Student: The target is a putative TRAP dicarboxylate transporter DctP subunit from Pseudomonadota.

Target sequence: MKFGKMKATLLGGALAALTAGAAIAEAEIKLVFGVAGQPTWGFGKLLTEVIEPNLEKYSDGRIDLEVHQRGALCSEAACMEQLGLGQIDMTTVSAGNMGAFGKTFDILNLPYLFKGQQEAETIMRGWLSDELAKQAAGEMGIHVLATVSSGGFRNVVNTEREVRVPSDLKGLKIRVTKSPTEFNLVQGWGAVPIPYAWASLYEGLQSGVVQGMYLQDVFVSAAKFYEVTKFVTRVESSYSGRPVMMSKQRYDALPDWAKEAVDKVAADIAREALNYDLAWQKDAIAAMQDKVSVYVPTEAELAEWSKGAVEAWVAVKGTYDPALARRILEEQGLSELIGLLEEAGAL

Starting binder: MSEKMRGLLESYSDIVDVYRMQLELGEINAAAFKPQVIPLIEEAIAQLEDILARVPDDPEAYARALELKEQAESLYEQFKELGRRLAQ

Backbone model:
């Protein structure tokens, strides 16, 4: 009996019968992509409209990409664990939630590393993505397809009051990710940082276990946090990076034609991810603009936020490469921030 | 255990993980030591004690909450010891 399908994982010839010659051809390779996010978010649409169909197209249907969203397989931390155990083949996780698995992406959490979205996209999706991918392969055993934005800059959001300067945050319990950088930033501004699970965050805001969040504006809309929060301050302190990745062991075991298909999809992600993310940001802003108070700090007020952010860099010294951080800041002409960081000993 | 309790315990697992990372940073970098973390650990222990009192007949939730509380208590003592060493 000759058997040419790979649906049954690694079966070499136990049992099976093909029923019809016109039946859907079985793929030679099955890959599982697990994500915690929603299919209606920017990345979720990219995953179903670009990543899945193009991977199957570039492999001539020889790869079946099985996509699971909404956290059906794993939360972000669990997705990293399952990726490392080979229980899933692909995922994407916020850099803020990767700190327990290695230091490679910690640099992306540094406040004010990027002066604006244009500069962040040029650097993060350019040479920095290649640099981090190389480091991640050695340190974390992952193959990075791309590092993309997820909703742009993180801001402060709260249930209690309008916040204009860091002293207005004093005493507020602000949800952070598992990032030590975010923890020290929020604490340095004078708030009480609370690491808190995404899945519990709406209820935590409703009950007052947390009184705010450090996160991107899109989520105020996409997760309907405008129902339980009232105030957004656009401090624009960190540009949210999100590696899209595969187990390095799994990638290395792929035949050359499958690696080529994955690499072509990686190029598609790099080209198209920003358009999906910007469309999502636009829709989110439109949906929430009359439901919450949005404050944009003045230049003088932003200087206070930036100065308070220097303490976060100092506190997490040893988790980032100072030469790499300096290069990023220098390419943007951020001489004043470089000077402050050097004086404080962070660079 | 209930879905609500599972989410709550996951949040305390995240809290304990971050406090462990803060201790590790403080061990290698004195400027990273933040004594303000100590009362946060105390609050986490108190909340885990409250959870234990609410789930005496749920062995899975009880065991998980107890494990997290013991980890938080260990971190509390290590933070206090580090603070003593740095204050000399």

All structures and binding effects here are computed, not measured. What does L40→Y do in the binder?

Tutor: Predicted affinity stays about the same. L40, in the binder's second helix, only grazes the target's F183, Q187, V192 and P193. Tyrosine reaches farther, resting against F183, V192 and P193 and hydrogen-bonding to Q187. The extra contacts bring no clear benefit, so the starting design remains the current lead.

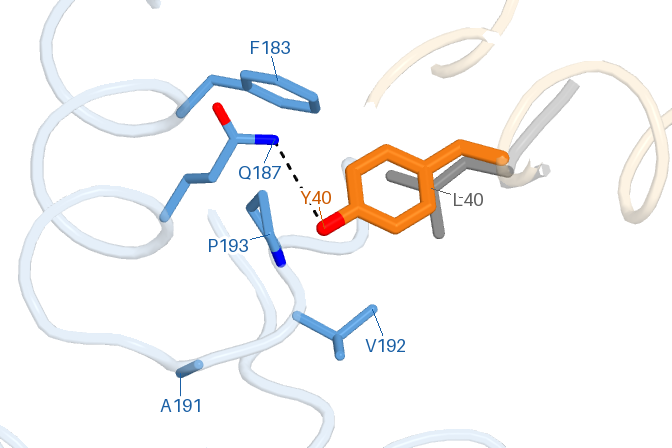
Binder change L40→Y, with the old side chain in gray, the new one in orange, and target residues F183, Q187, V192 and P193 among those in blue. Each close-up shows one of several predicted models, with close polar atoms joined by dashes; a bond that most other predictions lack is treated as absent in the text.

Student: What about L8→V, in the first helix?

Tutor: There is no real change in predicted affinity. Leucine brushes the target's Y196 and S200, while the shorter valine brushes only S200. So faint a contact with Y196 probably contributes little, and the current lead keeps L8.

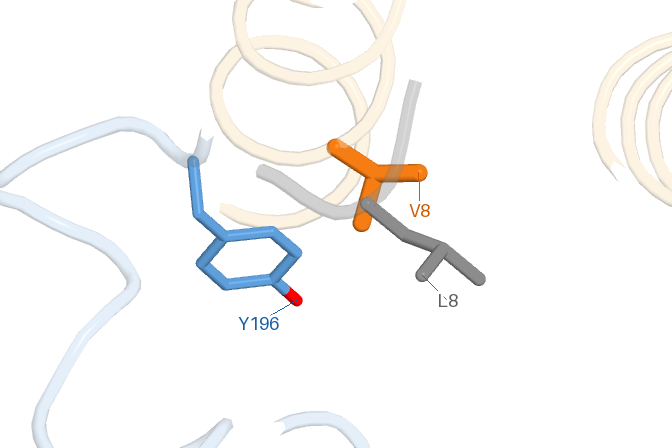
Binder change L8→V beside target Y196.

Student: How does V37→R fare?

Tutor: Predicted affinity decreases sharply. V37, in the second helix, lies against the target's F183, a small nonpolar side chain meeting an aromatic ring. With arginine, the binder has no reliable placement on the target, so I can't describe new contacts. A long, charged side chain probably fits poorly in this hydrophobic spot. Valine stays.

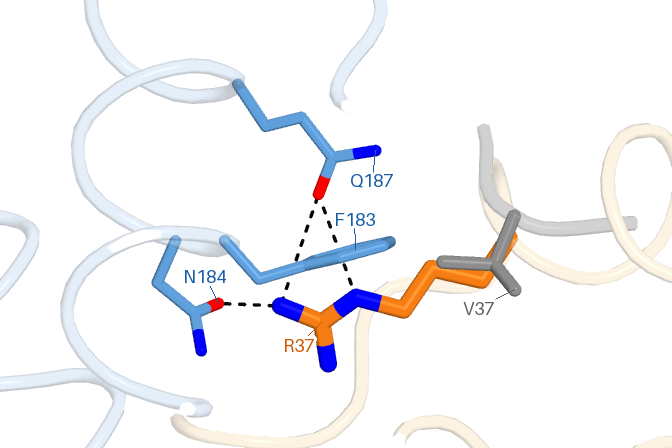
Binder change V37→R near target F183, N184 and Q187.

Student: And S11→L?

Tutor: This variant shows a large decrease in predicted affinity. S11, in the first helix, sits against the target's Y196 and hydrogen-bonds to the backbone of A197. With leucine, the binding arrangement becomes uncertain. Leucine has no hydroxyl to offer that backbone and needs more room, and either could explain the loss.

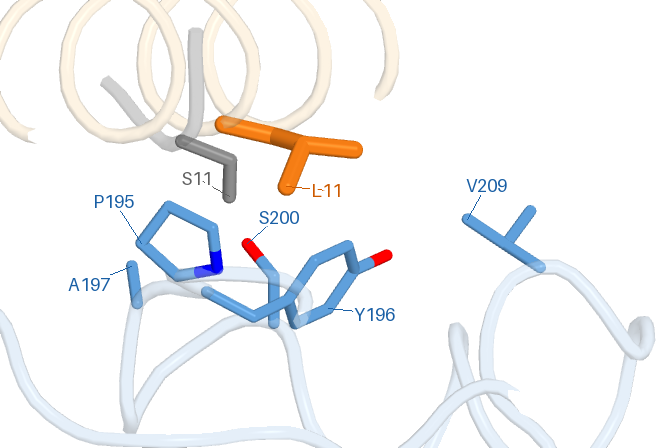
Binder change S11→L among target P195, Y196, A197, S200 and V209.

Student: What happens with A32→I?

Tutor: Predicted affinity decreases steeply. A32 lies in the loop after the binder's first helix and touches the target's A315. The isoleucine variant yields no dependable model of the complex. Two alanines can approach very closely, so I infer that a branched side chain crowds the contact, even though it is also nonpolar.

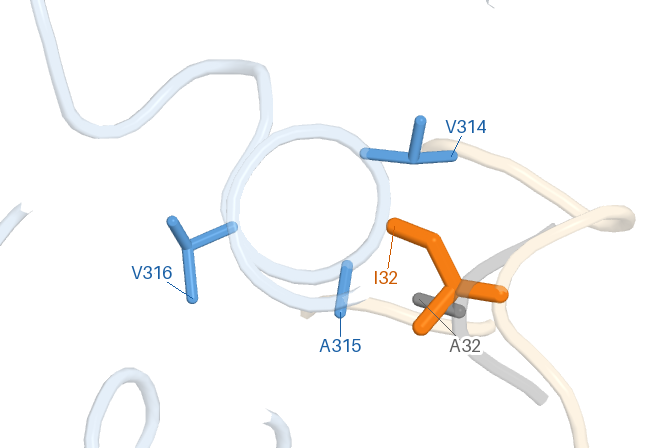
Binder change A32→I beside target V314, A315 and V316.

Student: Does D14→E make a difference?

Tutor: Yes, predicted affinity decreases. D14, in the first helix, lies against the target's K178 and forms a salt bridge with it. Glutamate keeps the negative charge but adds a methylene group, and the binder's position is no longer well defined. This suggests that the pairing depends on reach as well as charge, so aspartate stays.

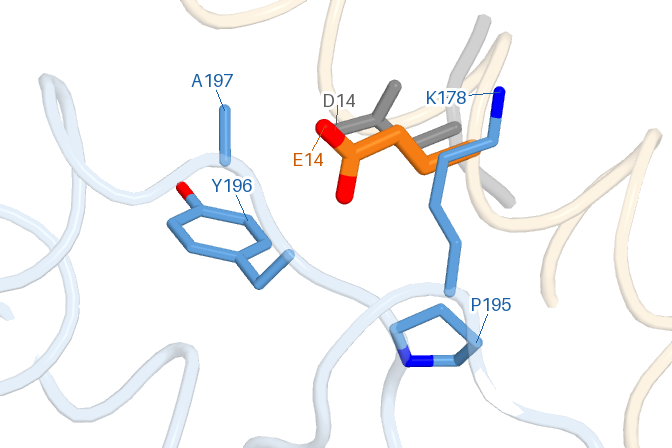
Binder change D14→E near target K178, P195, Y196 and A197.

Student: What does S11→A give?

Tutor: A decrease in predicted affinity, though a smaller one than with leucine. Again there is no trustworthy bound arrangement. Alanine should fit wherever serine does, so bulk cannot be the whole explanation at this position. Both replacements lack the hydroxyl, which points to the hydrogen bond with the target's A197 backbone as something worth keeping.

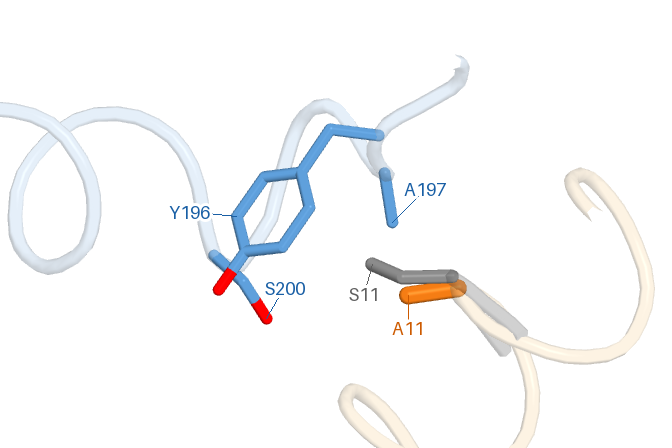
Binder change S11→A beside target Y196, A197 and S200.

Student: What about I28→A?

Tutor: Predicted affinity increases, and this variant becomes the current lead. Position 28 is at the end of the binder's first helix, and neither isoleucine nor alanine makes a lasting contact with the target. Elsewhere, the binder's L40 now settles against the target's F183. The smaller side chain may let the helices sit a little differently, but the contacts don't establish the cause.

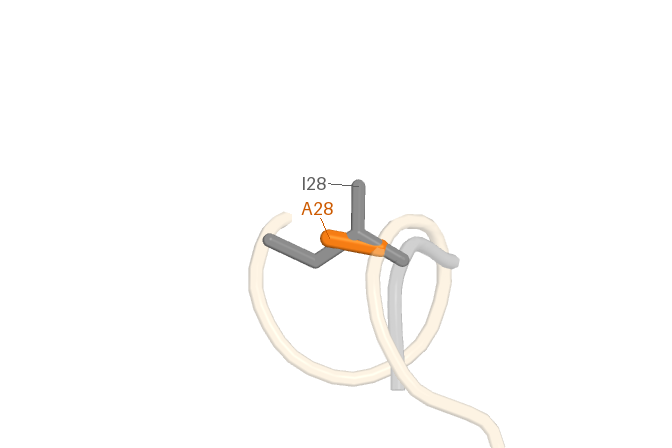
Binder change I28→A, with no target residue close enough to be drawn.

Student: With A28 carried forward, what does Q36→E do?

Tutor: Predicted affinity is essentially unchanged from the current lead. Q36, in the second helix, only skims the target's Q187, and glutamate does the same. The two side chains are similar in size, and the added charge finds no evident partner. Q36 is retained.

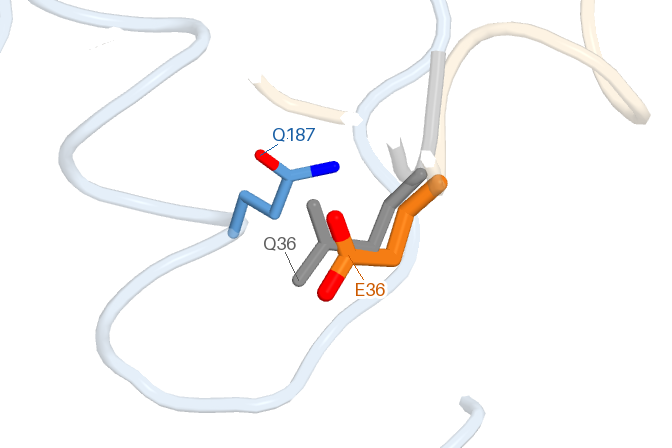
Binder change Q36→E beside target Q187.

Student: And L25→N?

Tutor: That brings a large decrease in predicted affinity. L25, late in the first helix, makes a hydrophobic contact with the target's V316. With asparagine, the complex can't be modelled with confidence. A shorter, polar side chain probably covers the valine poorly, and asparagine is also less suited to a helix than leucine.

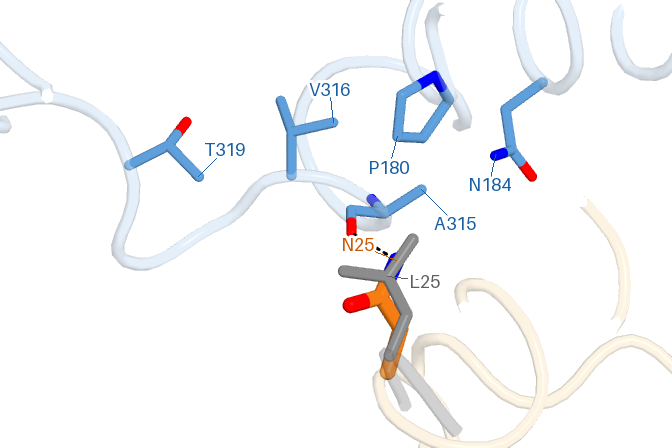
Binder change L25→N near target P180, N184, A315, V316 and T319.

Student: How does M21→F turn out?

Tutor: Predicted affinity decreases greatly. In the current lead, M21 extends from the first helix to nestle against the target's G99, A100 and P180. The phenylalanine variant has no well-supported binding position. Both residues are hydrophobic, so shape is the likely issue: methionine can bend to follow a surface that a rigid ring may not fit.

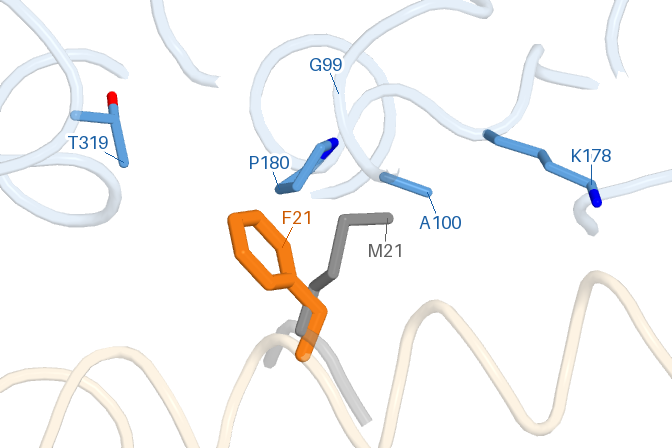
Binder change M21→F among target G99, A100, K178, P180 and T319.

Student: What is the effect of S11→D?

Tutor: Predicted affinity decreases by a wide margin, and the binder's placement is again unresolved. Aspartate is polar, but its carboxylate cannot donate a hydrogen bond as serine's hydroxyl can, and it would put a charge close against the target's Y196 and A197. Taken together, leucine, alanine and aspartate suggest that this site needs the hydroxyl, with added bulk or charge costing still more.

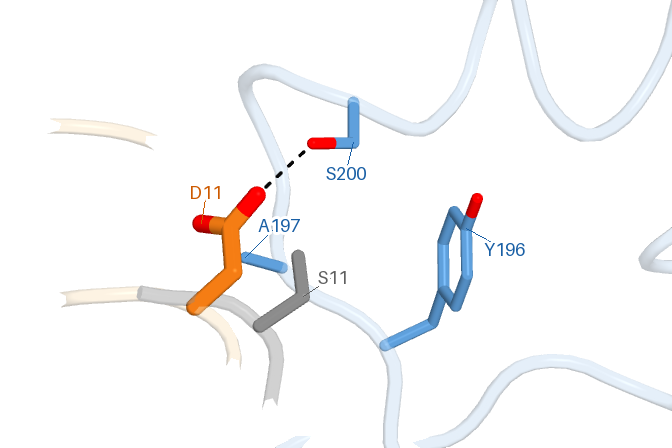
Binder change S11→D beside target Y196, A197 and S200.

Student: What about K34→N, in the loop?

Tutor: Predicted affinity holds roughly level. In the current lead, the binder's K34 forms a salt bridge with the target's E311. Asparagine gives that up and hydrogen-bonds to the target's Q187, while the binder's Q36 also comes to rest against Q187. The gains may offset the loss, or none of these contacts may matter much. K34 stays.

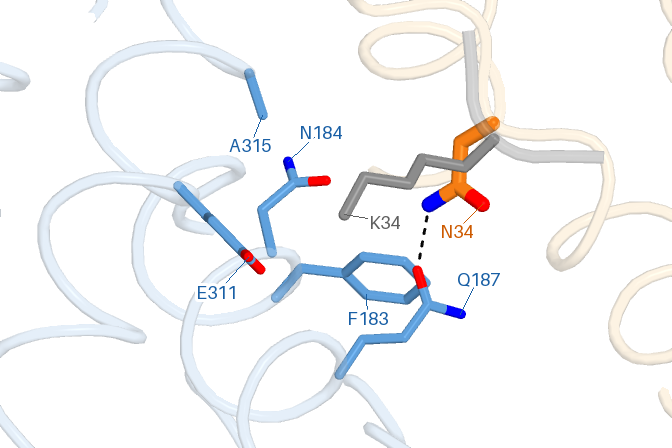
Binder change K34→N near target F183, N184, Q187, E311 and A315.

Student: And I15→M?

Tutor: Predicted affinity increases greatly, making this variant the current lead. I15, in the first helix, touches the target's P195. Methionine keeps that contact and reaches Y196 as well. Its longer, unbranched side chain probably spreads over more of this nonpolar surface, and its sulfur is well suited to lying beside an aromatic ring.

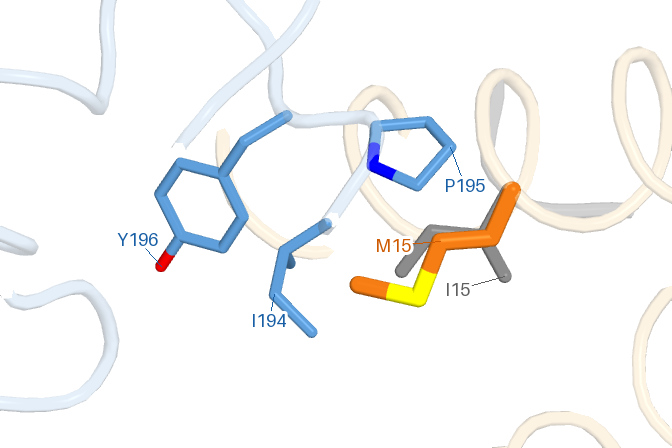
Binder change I15→M beside target I194, P195 and Y196.

Student: Which design is best overall?

Tutor: The one carrying I15→M/I28→A. Its predicted affinity is far higher than the starting binder's, and its interface is modelled with confidence.

Final binder: MSEKMRGLLESYSDMVDVYRMQLELGEANAAAFKPQVIPLIEEAIAQLEDILARVPDDPEAYARALELKEQAESLYEQFKELGRRLAQ

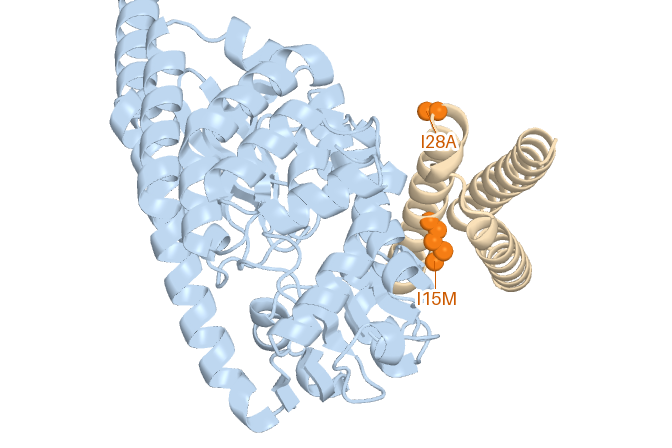
The whole final complex, with the target in pale blue, the binder in pale orange and the side chains changed from the start as orange spheres.

Student: So what does this target want from a binder?

Tutor: The predictions favor a first helix that carries most of the interface with closely fitted side chains. On the nonpolar side, that means flexible methionines at binder position 15, against the target's P195 and Y196, and at 21, against G99, A100 and P180. It also means leucine at 25 for the target's V316, a small alanine at 32 for A315, and valine at 37 for F183, a ring that the binder's V18, Y19, Q22 and L40 also touch.

On the polar side, they favor serine at 11 for the target's A197 backbone and the short aspartate at 14 for K178. The binder's K4 and D17 form salt bridges with the target's E203 and K178, and its E10, Q22 and N29 hydrogen-bond to S75, N184 and the V314 backbone, though no variant tests these.

Away from the target, alanine is favored over isoleucine at 28, while positions 8, 34, 36 and 40 each tolerate the one change tried. The predictions argue against losing the hydroxyl at 11, lengthening the acid at 14, placing a rigid ring at 21, adding bulk at 32, and putting polar or charged side chains into the hydrophobic contacts at 25 and 37.